# Reshaping a nanobody's grip on pdtaR

A lysine reaches out from a strand of the target, offering a positive charge amid helices and proline-bearing loops. The target is the putative transcriptional regulatory protein pdtaR, from a bioreactor metagenome, and the binder is a 123-residue nanobody. Every structure and change in binding described here is computed, not measured.

Target sequence: MPYTGVKQNSVLVVSGSERSRETLVEVFASSRYAPVAARGSAAEARRLVLDTPFSLVFINTPLPDETGSQLALDLSNSRNCCVAILVPWDNFDSVNEQMEDAGVLTLSKPCTAQQLRQAAAMMSATRFKLADLEQRTATLEEKMEEIRLVNRAKWMLIERRGMDEATAHRYIEKLAMDARQTRRLVAQTLIRSLDND

Starting nanobody: QVQLQESGGGLVQAGGSLRLSCAASERTEGISVFGWFRQAPGREREFLAQIYWPRNSTYYAESVKDRTTISRDNAKNTVYLEMNNLNADDTGIYFCAAATDWLFVTPDFYDYWGQGTQVTVSS

Predicted starting complex, target first:
Amino acid sequence: MPYTGVKQNSVLVVSGSERSRETLVEVFASSRYAPVAARGSAAEARRLVLDTPFSLVFINTPLPDETGSQLALDLSNSRNCCVAILVPWDNFDSVNEQMEDAGVLTLSKPCTAQQLRQAAAMMSATRFKLADLEQRTATLEEKMEEIRLVNRAKWMLIERRGMDEATAHRYIEKLAMDARQTRRLVAQTLIRSLDND
Amino acid sequence: QVQLQESGGGLVQAGGSLRLSCAASERTEGISVFGWFRQAPGREREFLAQIYWPRNSTYYAESVKDRTTISRDNAKNTVYLEMNNLNADDTGIYFCAAATDWLFVTPDFYDYWGQGTQVTVSS
């Protein structure tokens, strides 16, 4: 049993054809992909994703209840996962024009298991990069929130305690240093204290 | 259950053409893809062409696409294979097959098969 901490991607395959669902599940039968779920229609897929997140979604068009393009757009927009749509080769350009701006990968049929696994590998790499960007954005948002809270605390000290800006600034900095806390945390506490007055 | 019957095989001169027919007894619900394969003696079945029936969309093996045409007659439930410029390597048993989807072009993806028709190319 490997103990390397290999990251796994959950996979949803959506296809109206039972043979194709079985084939797609088998394509992703490796330790890299767990769990792998299959559904036979767009309605069934929508119900499943309400309660169960998936990293990768492959939609084999057409579906019995819709073509599948709208499902692809819905999952791409409403969930942070990578979506691929499988379409007939002679329909590729038309579908790809619709899907590209939504970040949906368009794949042509017929294809090979190798091409599907390569697509999944590319989708997985994209997901890891997006997760990294989300972490960096969250860090920037934390810094911006600190600035907003410190500024709000300074204005409250000026208005309610009669400080000038320089005095309010030093007061907040000294509180943070004395408490060994961030300026954000000190500003937050100060705001709550001043509001209770 | 669909039954597939090939016809039109036989002896053909090198450089000549063939036209094979595949009549389906009925179109079973869910079947949307028809394909042609061939099997030379001692070799595995080789994909030649397929047609996605609802849109009349065709796909060909690279090795034969420049001389091969797959087509359909919706009224007769019949699929045709035309191949030109035949040579000895085209000798073999030609099979019609059907599937519910066209995800892969491998023989194991096709669920229904005809019995095959022999094509022999003489030099």

Numbering is sequential along each chain, with no antibody scheme. The lysine is the target's Lys109, which forms a salt bridge with Asp101 in the binder's CDR3 loop. That loop also lies against the target helix carrying Arg19, Ser20 and Thr23, while CDR2 meets the target's Trp89 and Asp90.

Each variant is built on the incumbent, the best design so far, and its mutations carry forward only if it takes over. Mutated positions always belong to the binder, and their contact partners to the target.

## 1. Positions 57 and 103

What is the expected outcome of serine 57 to histidine with leucine 103 to tyrosine? Probably much weaker binding. In CDR2, Ser57 hydrogen-bonds to Asp90. In CDR3, Leu103 nestles against Ser20, Thr23 and Leu24 and pairs backbones with Cys111. The variant has no reliable modelled placement, so crowding by tyrosine is only a guess.

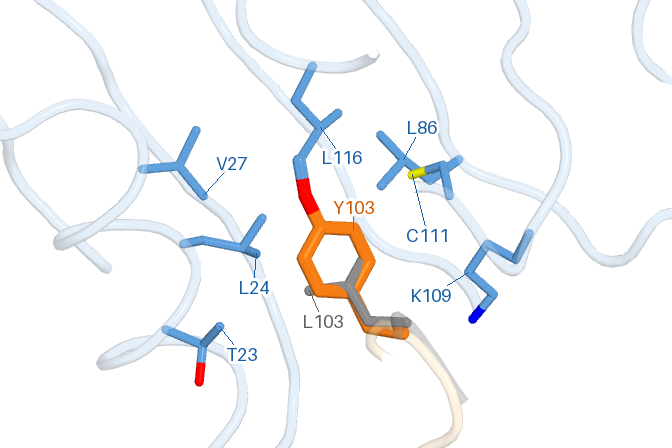
Leucine 103 to tyrosine near the target's Thr23, Leu24 and Cys111, with the old side chain gray, the new one orange and target residues blue. Only one of the repeated predictions is pictured each time, with dashes for its possible hydrogen bonds; the discussion ignores those that don't recur across predictions.

## 2. Positions 109 and 111

Should you prioritize phenylalanine 109 to tryptophan with aspartate 111 to tryptophan? No, predicted binding falls sharply. The new CDR3 ring at 109 keeps Ser20 and Thr23 but loses Arg19. Trp111 touches that arginine but cannot replace aspartate's salt bridge. The binder's Asp101 also loses its bridge to Lys109, so weaker charge pairing is a plausible cause.

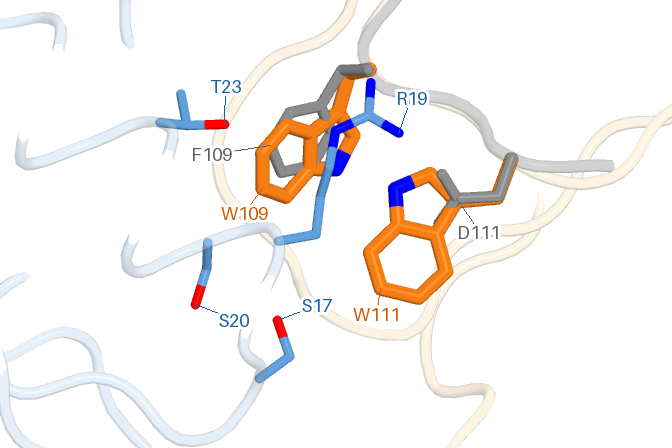
Phenylalanine 109 and aspartate 111 to tryptophan, beside the target's Arg19, Ser20 and Thr23.

## 3. Positions 101 and 109

In the model, do aspartate 101 to glutamate and phenylalanine 109 to leucine tighten or loosen the complex? They loosen it. Glutamate keeps the bonds to Asn60 and Lys109 but drops the hydrogen bond to Ser20. Leucine reaches only Arg19, where phenylalanine also covered Ser20 and Thr23. Length and shape seem to matter even when chemistry is preserved.

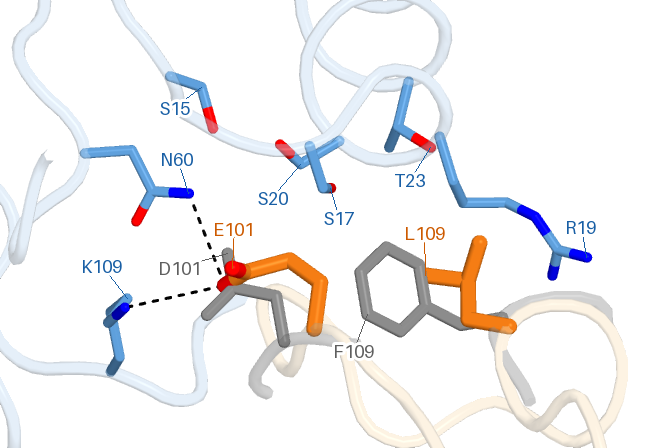
Aspartate 101 to glutamate and phenylalanine 109 to leucine, with the target's Arg19, Ser20, Asn60 and Lys109.

## 4. Positions 100 and 105

What should we expect from threonine 100 to glutamate with valine 105 to threonine? Probably improved binding. Glu100 keeps threonine's hydrogen bond to Ser17 and adds bonds to the backbone of Glu18 and Arg19. Exposed amides at the start of a helix suit a carboxylate, which may explain the gain. Thr105 rests on Pro110 as valine did. The mutations arrive together, and both enter the new incumbent.

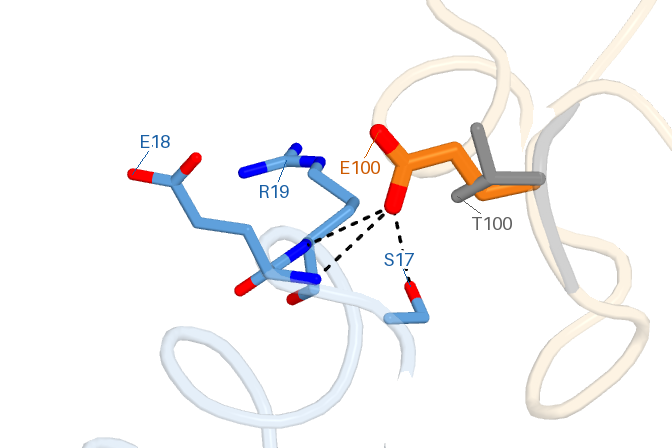
Threonine 100 to glutamate beside the target's Ser17, Glu18 and Arg19.

## 5. Positions 32 and 102

Is serine 32 to glutamate with tryptophan 102 to aspartate worth making? Yes, predicted binding rises. Trp102 lay against Pro88 and Lys109. Aspartate gives up the proline but forms a salt bridge with the lysine, joining the binder's Asp101 there. Position 32, in CDR1, has no lasting contact before or after. The bridge is the likelier explanation, though it is not isolated, and this variant becomes the incumbent.

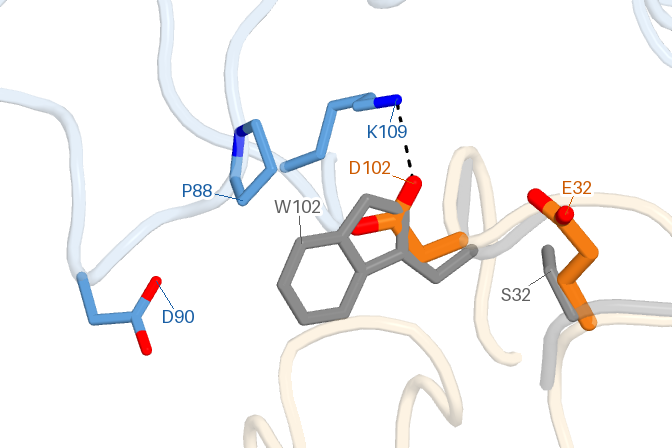
Tryptophan 102 to aspartate and serine 32 to glutamate, with the target's Pro88, Asp90 and Lys109.

## 6. Positions 52 and 109

Do tyrosine 52 to arginine and phenylalanine 109 to glycine tighten or loosen the modelled complex? They loosen it. Tyr52, in CDR2, only grazed Pro62. Arginine reaches Pro88 but brings positive charge close to the target's Lys109, which probably repels it. Glycine abandons phenylalanine's contacts on the helix, and the binder's Glu100 loses its hydrogen bonds.

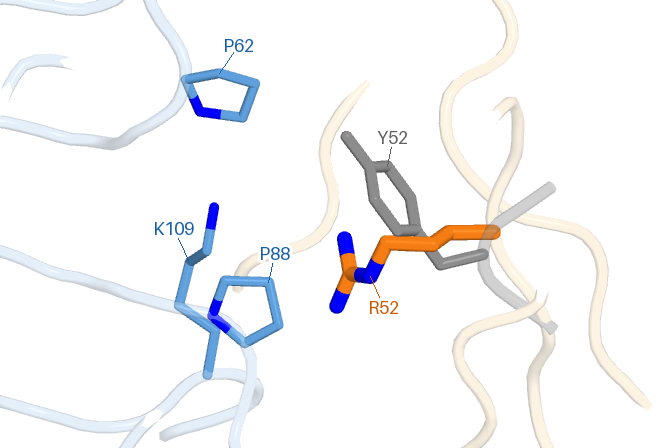
Tyrosine 52 to arginine among the target's Pro62, Pro88 and Lys109.

## 7. Positions 52 and 109

What is the likely effect of tyrosine 52 to leucine with phenylalanine 109 to glutamate? Diminished binding, by prediction. Leucine reaches Pro88 without a charge conflict. Glu109 hydrogen-bonds to Thr23 but leaves Arg19 and Ser20, and the binder's Glu100 loses its backbone bonds. A polar contact appears to be a poor exchange for the broad ring.

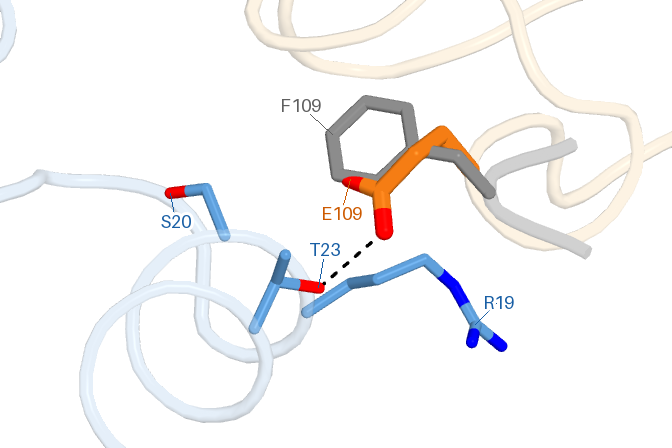
Phenylalanine 109 to glutamate beside the target's Arg19, Ser20 and Thr23.

## 8. Positions 102 and 103

Should aspartate 102 to threonine with leucine 103 to tryptophan be a priority? No, predicted binding drops steeply. Threonine lacks the charge to bridge to Lys109, and tryptophan may be too large for leucine's place beside Leu24. The model finds no convincing arrangement, so contacts cannot confirm either idea.

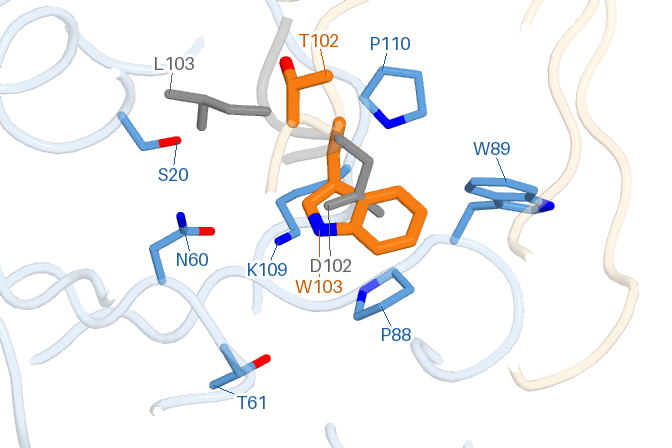
Leucine 103 to tryptophan and aspartate 102 to threonine, with the target's Ser20, Asn60, Lys109 and Pro110.

## 9. Positions 104 and 109

Does the computed complex tighten or loosen with phenylalanine 104 to leucine and phenylalanine 109 to tryptophan? It loosens greatly. Phe104 spans a largely nonpolar patch of Thr23, Val27, Cys111, Thr112, Ala113 and Leu116, of which leucine retains only Thr112. Trp109 keeps phenylalanine's partners, so suspicion falls mainly on the vacated patch. The binder's Asp101 also loses its salt bridge.

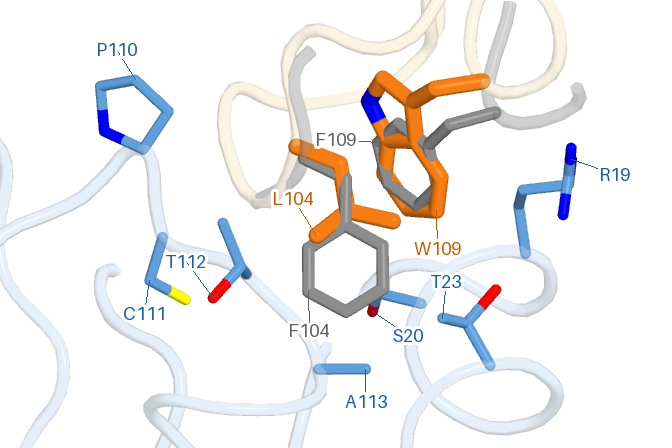
Phenylalanine 104 to leucine and phenylalanine 109 to tryptophan, with the target's Arg19, Thr23, Thr112 and Ala113.

## 10. Positions 57 and 101

What outcome is expected for serine 57 to aspartate with aspartate 101 to asparagine? Probably far weaker binding. Asp57 touches Pro88 instead of bonding to Asp90, whose like charge may repel it. Neutral Asn101 leaves Ser20, Asn60 and Lys109 for Arg19 and Thr23. The binder's Thr58 also loses its backbone bond to Trp89, so both loops are disturbed.

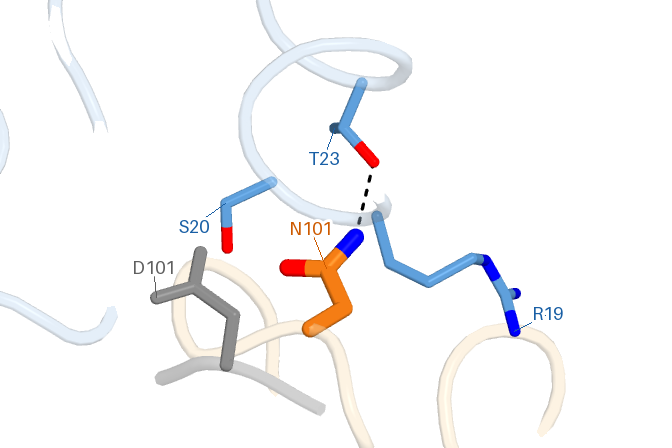
Aspartate 101 to asparagine near the target's Arg19, Ser20 and Thr23, with the old binder overlaid on the new pose.

## 11. Positions 57 and 103

Should you favor serine 57 to glycine with leucine 103 to histidine? No, predicted binding falls a long way. Glycine removes the hydroxyl that bonds to Asp90, and histidine puts a polar ring where leucine met Leu24. Either could hurt, but the modelled placement is too uncertain to say which.

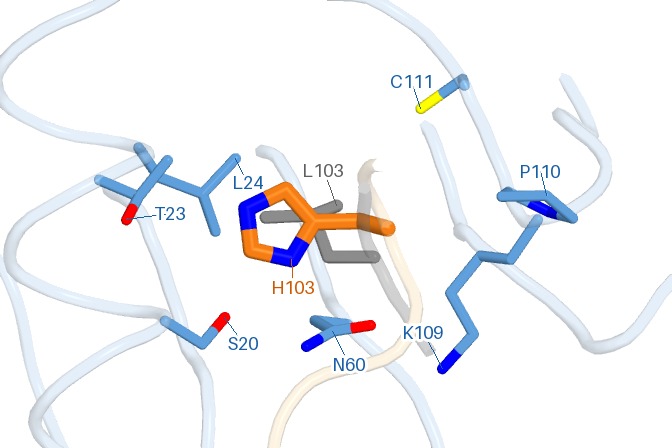
Leucine 103 to histidine among the target's Ser20, Thr23, Leu24 and Cys111.

## 12. Positions 103 and 111

In the model, do leucine 103 to arginine and aspartate 111 to glutamate tighten or loosen the complex? They loosen it severely. The binder shifts, and Arg103 leaves leucine's site and the backbone bond with Cys111 to touch Pro88 and Pro110 and pair with Asp90. Glu111 only brushes Arg19, losing aspartate's salt bridge. The new charge pair apparently cannot repay the disruption.

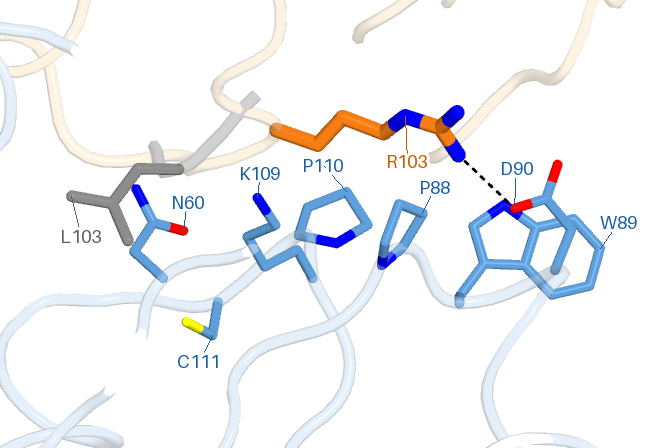
Leucine 103 to arginine with the target's Pro88, Asp90, Pro110 and Cys111.

## 13. Positions 59 and 104

What should we expect from tyrosine 59 to phenylalanine with phenylalanine 104 to glycine? Probably diminished binding. The CDR2 ring at 59 still lies on Trp89 and Pro110. Gly104 merely skims Pro110 and Cys111, leaving the nonpolar patch uncovered, which is the likelier cost. The contacts do not explain why this variant suffers less than the one with Leu104.

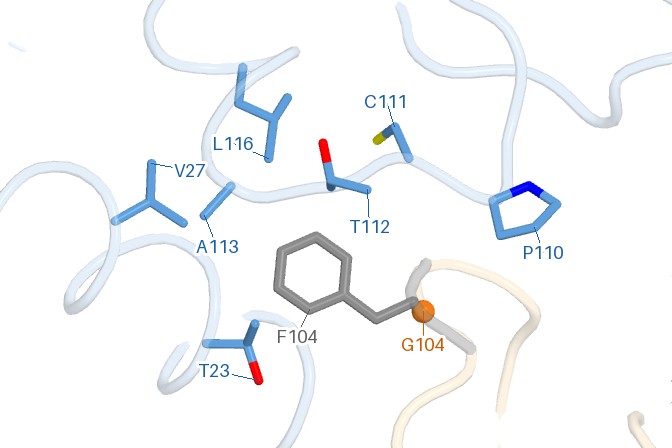
Phenylalanine 104 to glycine beside the target's Val27, Cys111, Ala113 and Leu116.

## 14. Positions 55 and 59

Is there reason to prioritize arginine 55 to serine with tyrosine 59 to phenylalanine? Not particularly, as predicted binding is about the same and the incumbent stays. Serine gives up Arg55's contacts with Pro88 and Asn91, while Phe59 keeps Trp89 and Pro110. The arginine and the tyrosine hydroxyl both look dispensable, which strengthens the case against Gly104 in the previous variant.

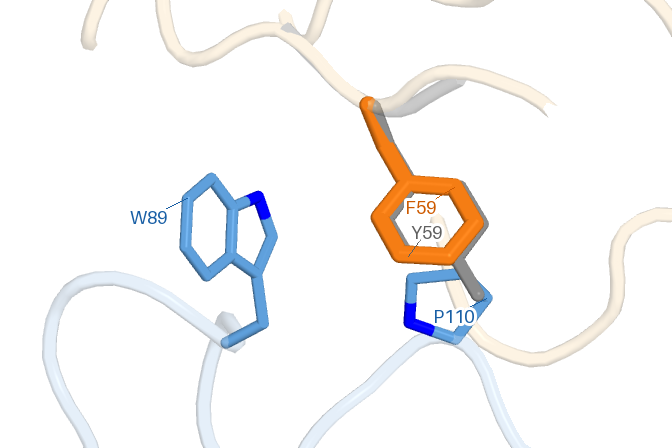
Tyrosine 59 to phenylalanine against the target's Trp89 and Pro110.

## 15. Positions 101 and 109

Do aspartate 101 to leucine and phenylalanine 109 to histidine tighten or loosen the predicted complex? They loosen it greatly. Leucine touches Arg19 and Ser20 but cannot reproduce aspartate's hydrogen bonds or salt bridge. Histidine hardly reaches Arg19 and leaves Ser20 and Thr23. A greasy group in a polar site and a polar ring in a packing role both seem mismatched.

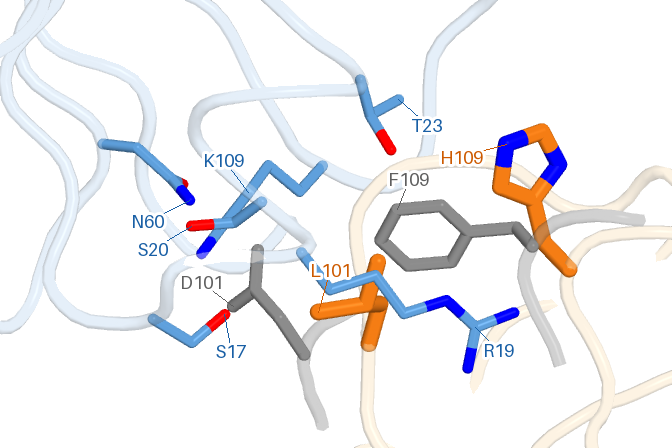
Aspartate 101 to leucine and phenylalanine 109 to histidine, with the target's Arg19, Ser20, Asn60 and Lys109.

## 16. Positions 53 and 102

What is the expected result of tryptophan 53 to valine with aspartate 102 to tryptophan? Probably weaker binding. Position 53, in CDR2, has no persistent contact either way. The restored Trp102 spreads over Pro88, Trp89, Lys109 and Pro110 but forfeits the salt bridge. Alongside variant 5, this suggests that charge matters more than contact area here.

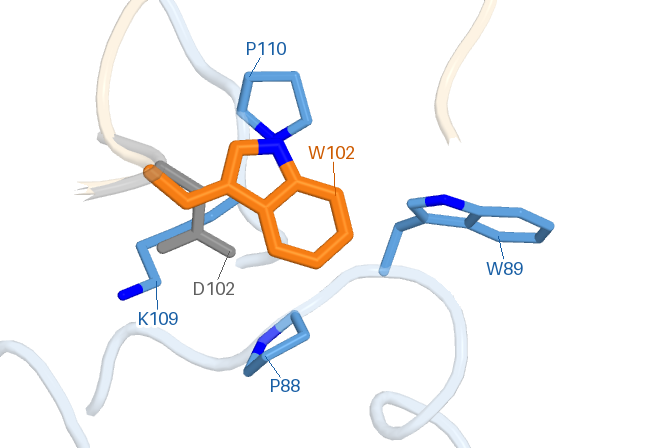
Aspartate 102 to tryptophan among the target's Pro88, Trp89, Lys109 and Pro110.

## 17. Positions 59 and 108

Should you prioritize tyrosine 59 to serine with aspartate 108 to glutamate? There is no particular reason, since predicted binding is essentially unchanged and the incumbent stays. Ser59 keeps Pro110 but loses Trp89. In CDR3, Glu108 only grazes Arg19, where Asp108 made a backbone hydrogen bond. These contacts seem minor, although the binder's Tyr52 may compensate by settling onto Pro88.

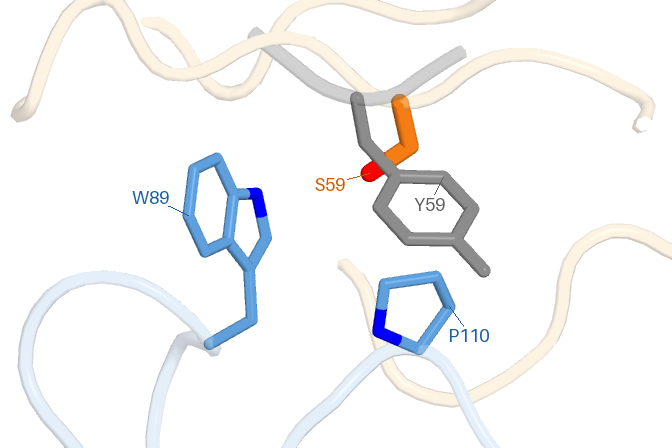
Tyrosine 59 to serine beside the target's Trp89 and Pro110.

## What pdtaR wants from a binder

The best design is variant 5, which carries serine 32 to glutamate, threonine 100 to glutamate, tryptophan 102 to aspartate and valine 105 to threonine. Its modelled interface is confident, and its predicted binding is far better than the starting nanobody's.

Final nanobody: QVQLQESGGGLVQAGGSLRLSCAASERTEGIEVFGWFRQAPGREREFLAQIYWPRNSTYYAESVKDRTTISRDNAKNTVYLEMNNLNADDTGIYFCAAAEDDLFTTPDFYDYWGQGTQVTVSS

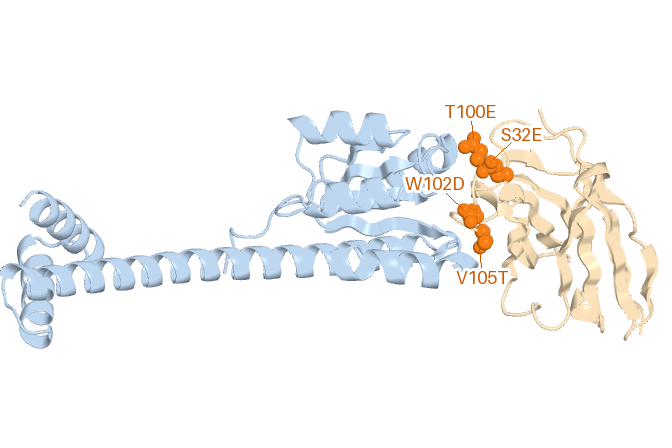
The final complex, with the target pale blue, the binder pale orange and side chains that differ from the start as orange spheres.

Because mutations come in pairs, preferences at single positions are inferences. The predictions favor an acidic stretch in CDR3: Glu100 at the helix start by the target's Ser17, Asp101 between Ser20, Asn60 and Lys109, and Asp102 against that same lysine. The binder's Asp111 supplies a salt bridge to Arg19.

Beside these charges, they favor well-fitted nonpolar side chains: Leu103 against the target's Leu24, Phe104 across the patch around Val27 and Leu116, and Phe109 along the helix at Arg19, Ser20 and Thr23. In CDR2, the binder's Ser57 is worth keeping for its bond to Asp90, while positions 55 and 59 appear tolerant.

The predictions argue against placing positive charge near the target's Lys109, neutralizing or lengthening the binder's Asp101, putting a ring or charge at 103, and replacing either phenylalanine at 104 or 109.